The starting design was a 126-residue nanobody (VHH) modelled against the catabolite repression HPr-like protein of Enterocloster.

Target sequence: MVSKKFVVRHDGGMDANHAAQLVRLANQYDCNVHVEFGQKRADGKSIMNMLALGARTGDEIVIIANGPDEEYALNALEEYLDRQ

Starting sequence: QVQLQESGGGLVQAGGSLRLSCAASGSDSKPIVMGWYRQAPGKEREFVAGISRDGTAIYADSVKGRFTISRDNAKNTVYLQMNSLKPEDTAVYYCAVVVLVYGGSGGPRFDYKSYWGQGTQVTVSS

All structures and effects on binding were computational predictions, and none was measured. Residues are numbered sequentially along each chain, without an antibody scheme.

The binder covered two adjoining surfaces. On the target's helices, M48 was surrounded by binder V33, Y37, F47 and V98, while binder I32, V33, F47 and I58 together covered target A16, I47, L51 and A52. Along a target strand and its neighbouring loop, the binder's CDR3 made backbone hydrogen bonds through F110 and Y112, placed L100 against target K40, and formed a salt bridge from R109 to target E36. Each mutation was made in the binder and compared with the baseline, the best design up to that point.

## Trial 1: F110L

Applied to the baseline, F110L was predicted to be binding-neutral and was not kept. Like phenylalanine, leucine at this CDR3 position rested against target K40 and made backbone hydrogen bonds to target Q39 and R41. An aromatic ring therefore seemed unnecessary for covering the lysine.

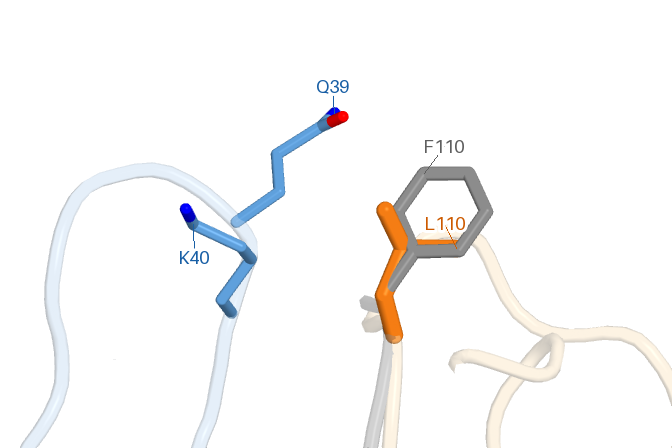
Close-up of F110L, with the old side chain in gray, the new one in orange and target Q39 and K40 in blue. Only one of the repeated predictions is pictured each time, with dashes for its possible hydrogen bonds; a bond that most other predictions lack is treated as absent in the text.

## Trial 2: F110S

With F110S in place, the modelled binder engaged the target worse than the baseline did. Serine preserved the backbone hydrogen bonds but lost the packing on target K40, probably being too short to cover its aliphatic stem. New contacts from binder I58 to target A20 and binder R109 to target E36 did not compensate.

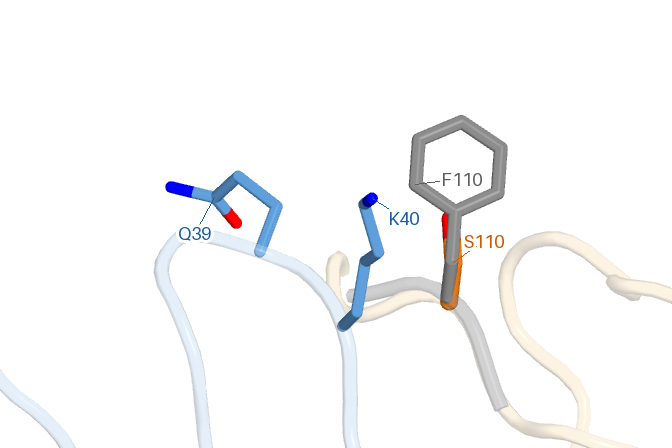
F110S beside target Q39 and K40.

## Trial 3: V97Y

Incorporating V97Y reduced predicted affinity. Both valine and tyrosine at this CDR3 position only grazed target M48. Binder R109 no longer lay near the like charge of target R41, which would ordinarily help, so the contacts did not explain the decline.

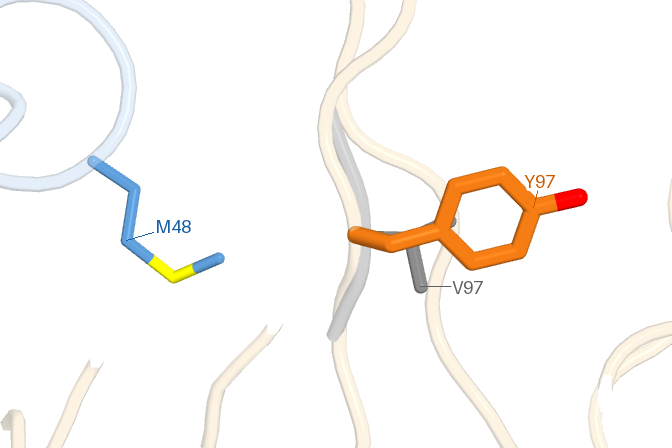
V97Y shown with target M48.

## Trial 4: G50Y

For G50Y, the computed consequence was a large loss in complex formation. The CDR2 glycine had lightly touched target M48 and L51, whereas the tyrosine variant could not be placed reliably on the target. There may have been no room for a ring so close to the helical surface.

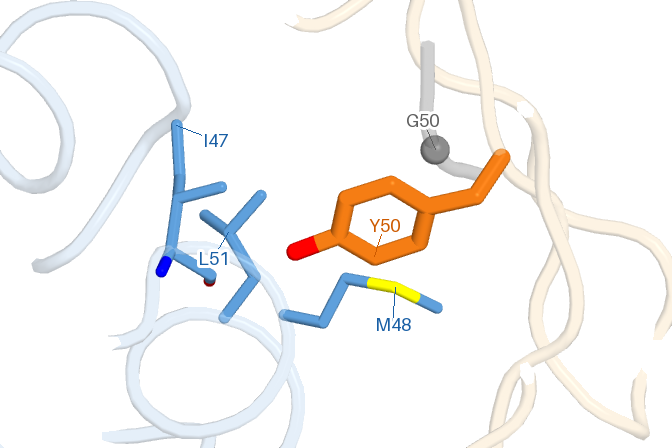
G50Y with target I47, M48 and L51.

## Trial 5: G50W

The calculations indicated that G50W strongly disfavored complex formation. Glycine's light contact with target M48 and L51 again gave way to an uncertain binding mode. The two aromatic replacements suggested a steric limit, although smaller side chains were not tested.

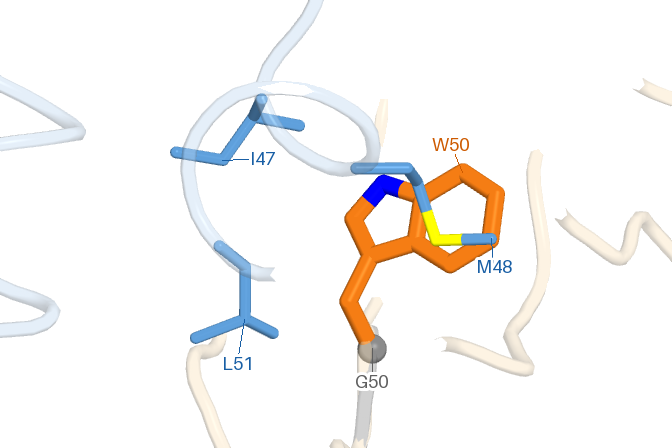
The G50W variant laid onto the baseline pose, with target I47, M48 and L51.

## Trial 6: S105N

When S105N was introduced, the predicted complex was about as tight as before. Neither polar side chain at this CDR3 position made lasting contact with the target, consistent with a site facing solvent. Binder I58 gained packing on target A20 without evident benefit, and the baseline stood.

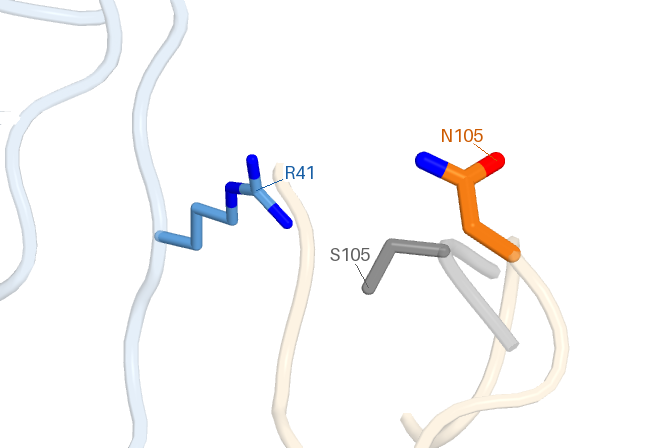
S105N shown with target R41.

## Trial 7: F110I

Applied to the baseline, F110I disfavored binding in the model. The backbone hydrogen bonds survived, but isoleucine leaned on target Q39 instead of K40, and binder L100 also lost its contact with that lysine. Since leucine had been tolerated, hydrophobicity alone seemed insufficient. Branching next to the backbone may have given isoleucine a poor shape for reaching target K40.

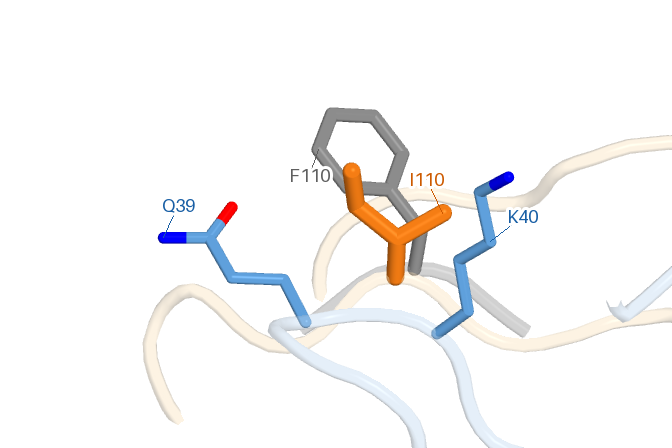
F110I beside target Q39 and K40.

## Trial 8: Y112R

With Y112R in place, predicted engagement was far worse than for the baseline. This CDR3 tyrosine had spanned both surfaces, contacting target K40, R41, A42, N49, A52 and L53 and hydrogen bonding to the backbones of R41 and A52. The arginine variant had no dependable pose. A flexible cation was presumably ill suited to a partly nonpolar site bordered by positive residues.

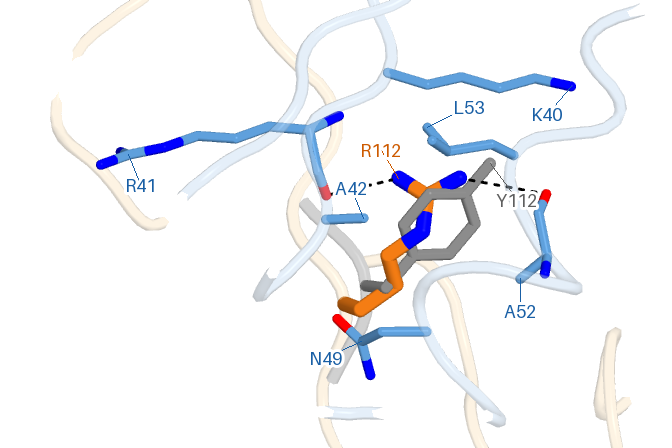
Y112R with target K40, R41, A42, N49, A52 and L53.

## Trial 9: G107S

Incorporating G107S boosted predicted affinity, and the variant became the baseline. The CDR3 glycine had made no persistent contact, while serine brushed target Q39. Binder A96 gained packing on target M48, as did binder P108 on target R41. Binder R109 lost both its salt bridge to target E36 and its proximity to target R41, and binder Y112 lost packing on target N49. Because serine restricts the backbone more than glycine does, the gain may have come from reshaping the loop.

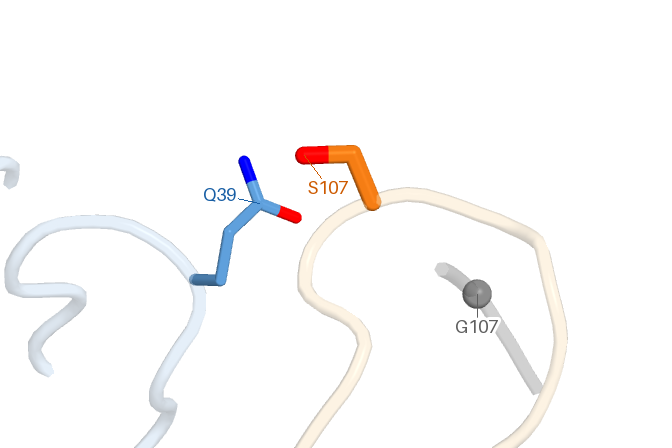
G107S with target Q39, the previous binder laid onto the new pose.

## Trial 10: S52D

The computed effect of S52D on complex formation was a large loss. Serine and aspartate at this CDR2 position each made only marginal contact with target L51, so the contacts offered no clear cause. One possibility was the cost of stripping water from a carboxylate beside a nonpolar surface.

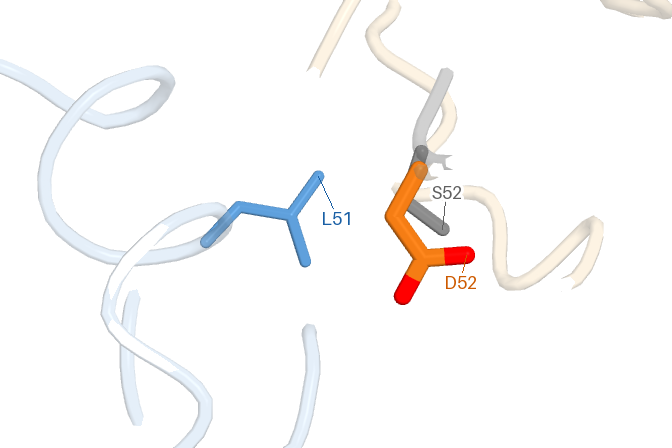
S52D shown with target L51.

## Trial 11: F110Q

According to the calculations, F110Q strongly disfavored complex formation. Glutamine retained the backbone hydrogen bonds but lost the packing that phenylalanine now made on both target Q39 and K40. Binder P108 also lost its packing on target R41, and binder R109 again approached that like charge. Added contacts from binder S52 to target L51 and binder I58 to target A20 did not offset this. Every replacement at position 110 that gave up target K40 had thus fared worse.

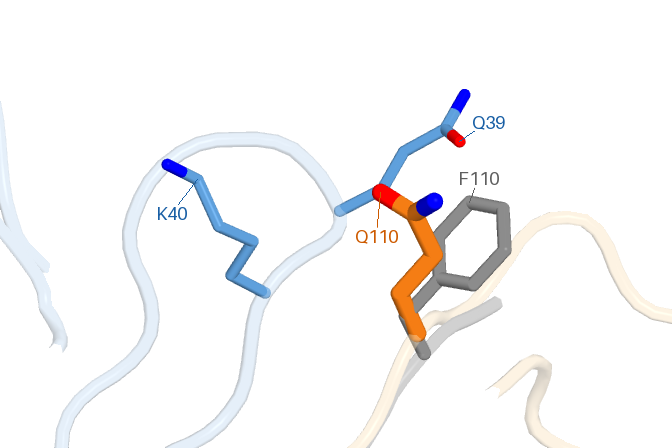
F110Q beside target Q39 and K40.

## Trial 12: V98Y

When V98Y was introduced, the modelled complex was far weaker. The CDR3 valine had sat against target M48, and with tyrosine no reliable arrangement emerged. The larger side chain probably overfilled the space that received the methionine.

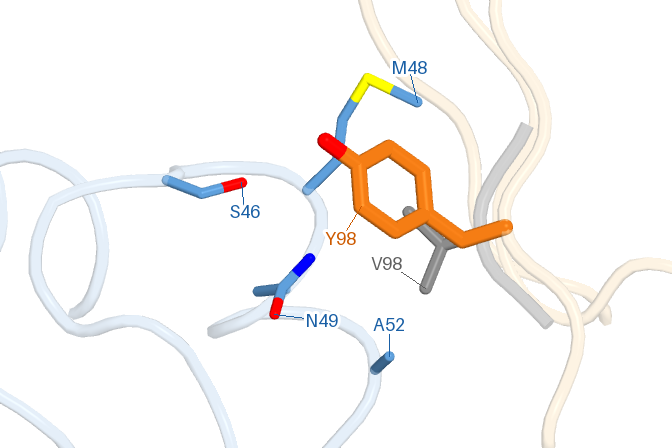
V98Y with target S46, M48, N49 and A52.

## Trial 13: V33T

Applied to the baseline, V33T was predicted to favor binding, and it was carried forward alongside G107S. The CDR1 valine had contacted target M48, L51 and A52. Threonine kept the latter two contacts and exchanged packing on M48 for a hydrogen bond to its backbone. The likely advantage was a hydroxyl with a ready partner, supplied with almost no change in shape.

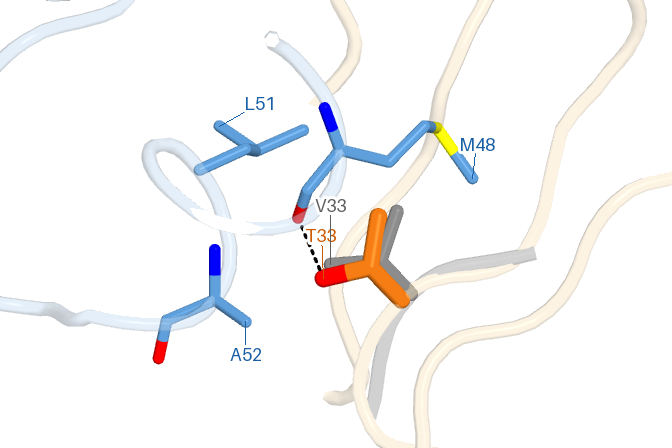
V33T with target M48, L51 and A52.

## Trial 14: Y112F

With Y112F in place, the target was predicted to be engaged about as well as by the baseline, and tyrosine was retained. Phenylalanine lost the hydrogen bonds to target R41 and A52 but preserved the packing and extended it to target N49. Together with Y112R, this suggested that the ring mattered more than the hydroxyl.

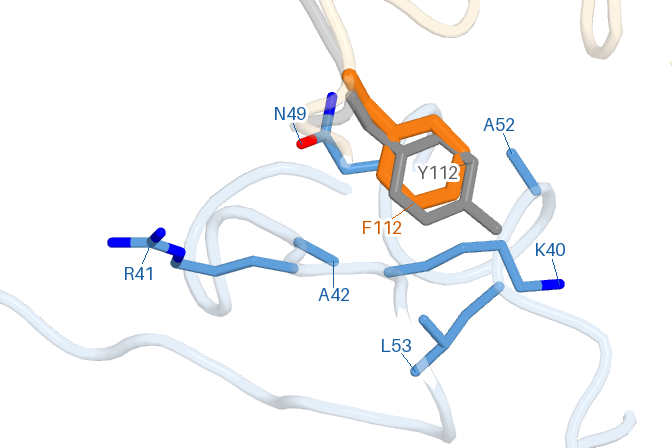
Y112F with target K40, R41, A42, N49, A52 and L53.

## Trial 15: A96T

Incorporating A96T left predicted affinity essentially unaltered, and it was not adopted. At the base of CDR3, threonine turned alanine's glancing contact with target M48 into firmer packing. The methionine may already have been well enough enclosed that more contact added little.

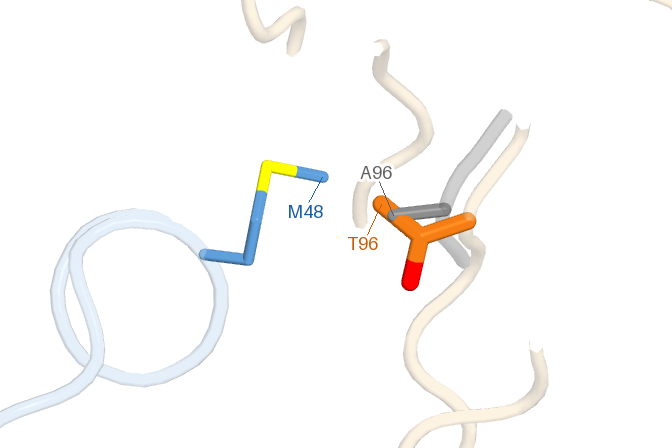
A96T shown with target M48.

## Trial 16: P108A

P108A made no appreciable difference to computed complex formation, so proline stayed. In the baseline, this CDR3 proline lay against target E36, Q39, K40 and R41, whereas alanine only skimmed Q39. Binder F110 also lost packing on target Q39, and binder D111 lost a salt bridge it had by then formed with target R41. The contacts did not explain why these losses were tolerated.

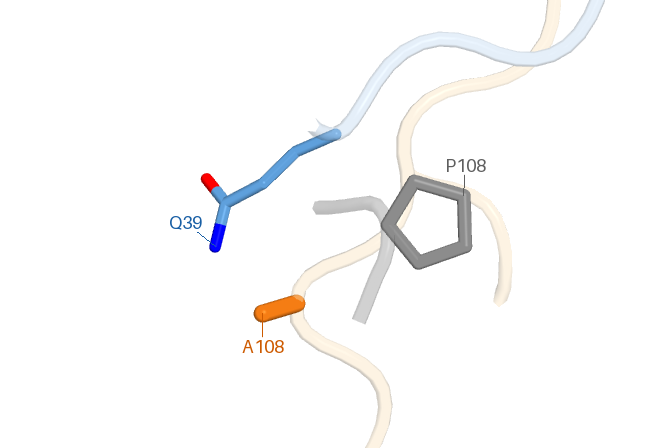
P108A with target Q39, the baseline binder laid onto the variant's pose.

## Trial 17: G103R

The calculations indicated that G103R favored complex formation, and it joined the baseline. The CDR3 glycine had no stable target contact, and arginine merely brought a like charge near target R41, which did not account for the gain. An indirect effect of replacing a flexible glycine was possible.

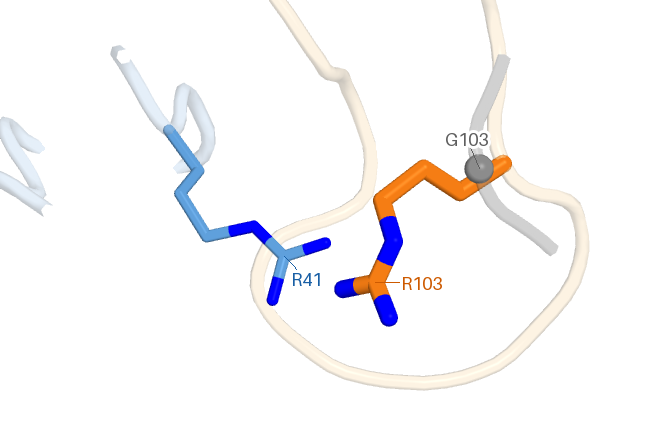
G103R shown with target R41.

## Trial 18: I51S

When I51S was introduced, the predicted complex was much the same, and the mutation was not kept. Both isoleucine and serine at this CDR2 position scarcely reached target L51, suggesting that the side chain contributed little to the interface.

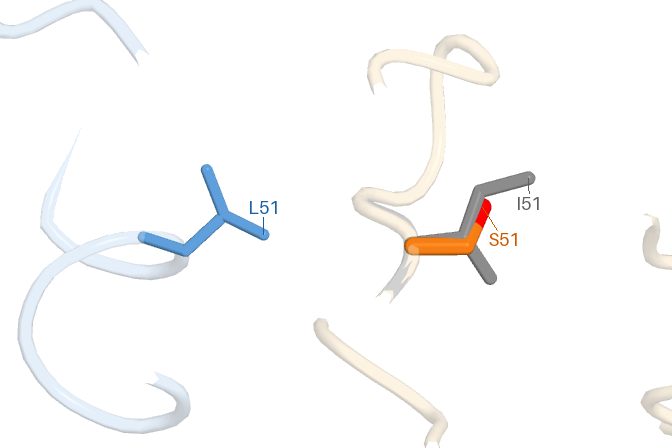
I51S shown with target L51.

## Final design and target preferences

The best design, V33T+G103R+G107S, was predicted to bind far better than the starting design, with a confidently modelled interface.

Final sequence: QVQLQESGGGLVQAGGSLRLSCAASGSDSKPITMGWYRQAPGKEREFVAGISRDGTAIYADSVKGRFTISRDNAKNTVYLQMNSLKPEDTAVYYCAVVVLVYRGSGSPRFDYKSYWGQGTQVTVSS

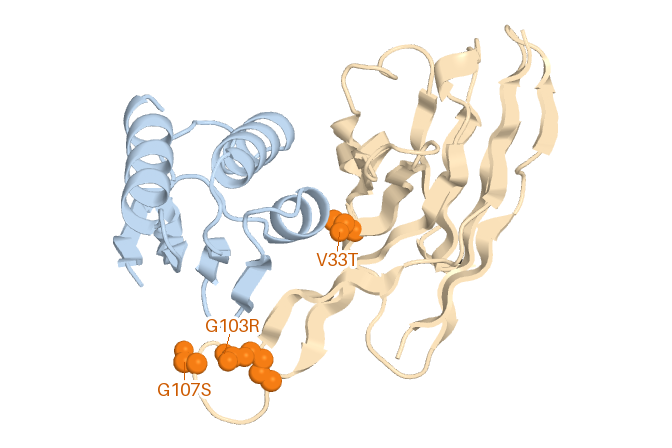
The final complex, with the target in pale blue, the binder in pale orange and the side chains of V33T+G103R+G107S as orange spheres.

On the target's helices, the predictions favored a close, largely nonpolar fit. Binder Y37, F47 and V98 enclosed target M48, flanked by binder I32 on target A52 and binder I58 on target A16, A20 and I47. Threonine was preferred to valine at binder position 33, where it combined packing with a hydrogen bond to the target backbone.

Along the target's strand, the predictions favored backbone pairing supported by side-chain packing. Binder position 110 needed a hydrophobic residue that reached target K40, either phenylalanine or leucine, and position 112 suited an aromatic ring, either tyrosine or phenylalanine. Binder S107 and R103 were each preferred to glycine, possibly through loop shape. In the final model, binder S107 and R109 hydrogen bonded to target Q39, binder S114 did so to target N49, and binder D111 paired with target R41, although that salt bridge had appeared dispensable.

The changes to avoid in the binder, by these predictions, were bulky aromatics at positions 50, 97 and 98, aspartate at 52, arginine at 112, and side chains at 110 that gave up packing on target K40.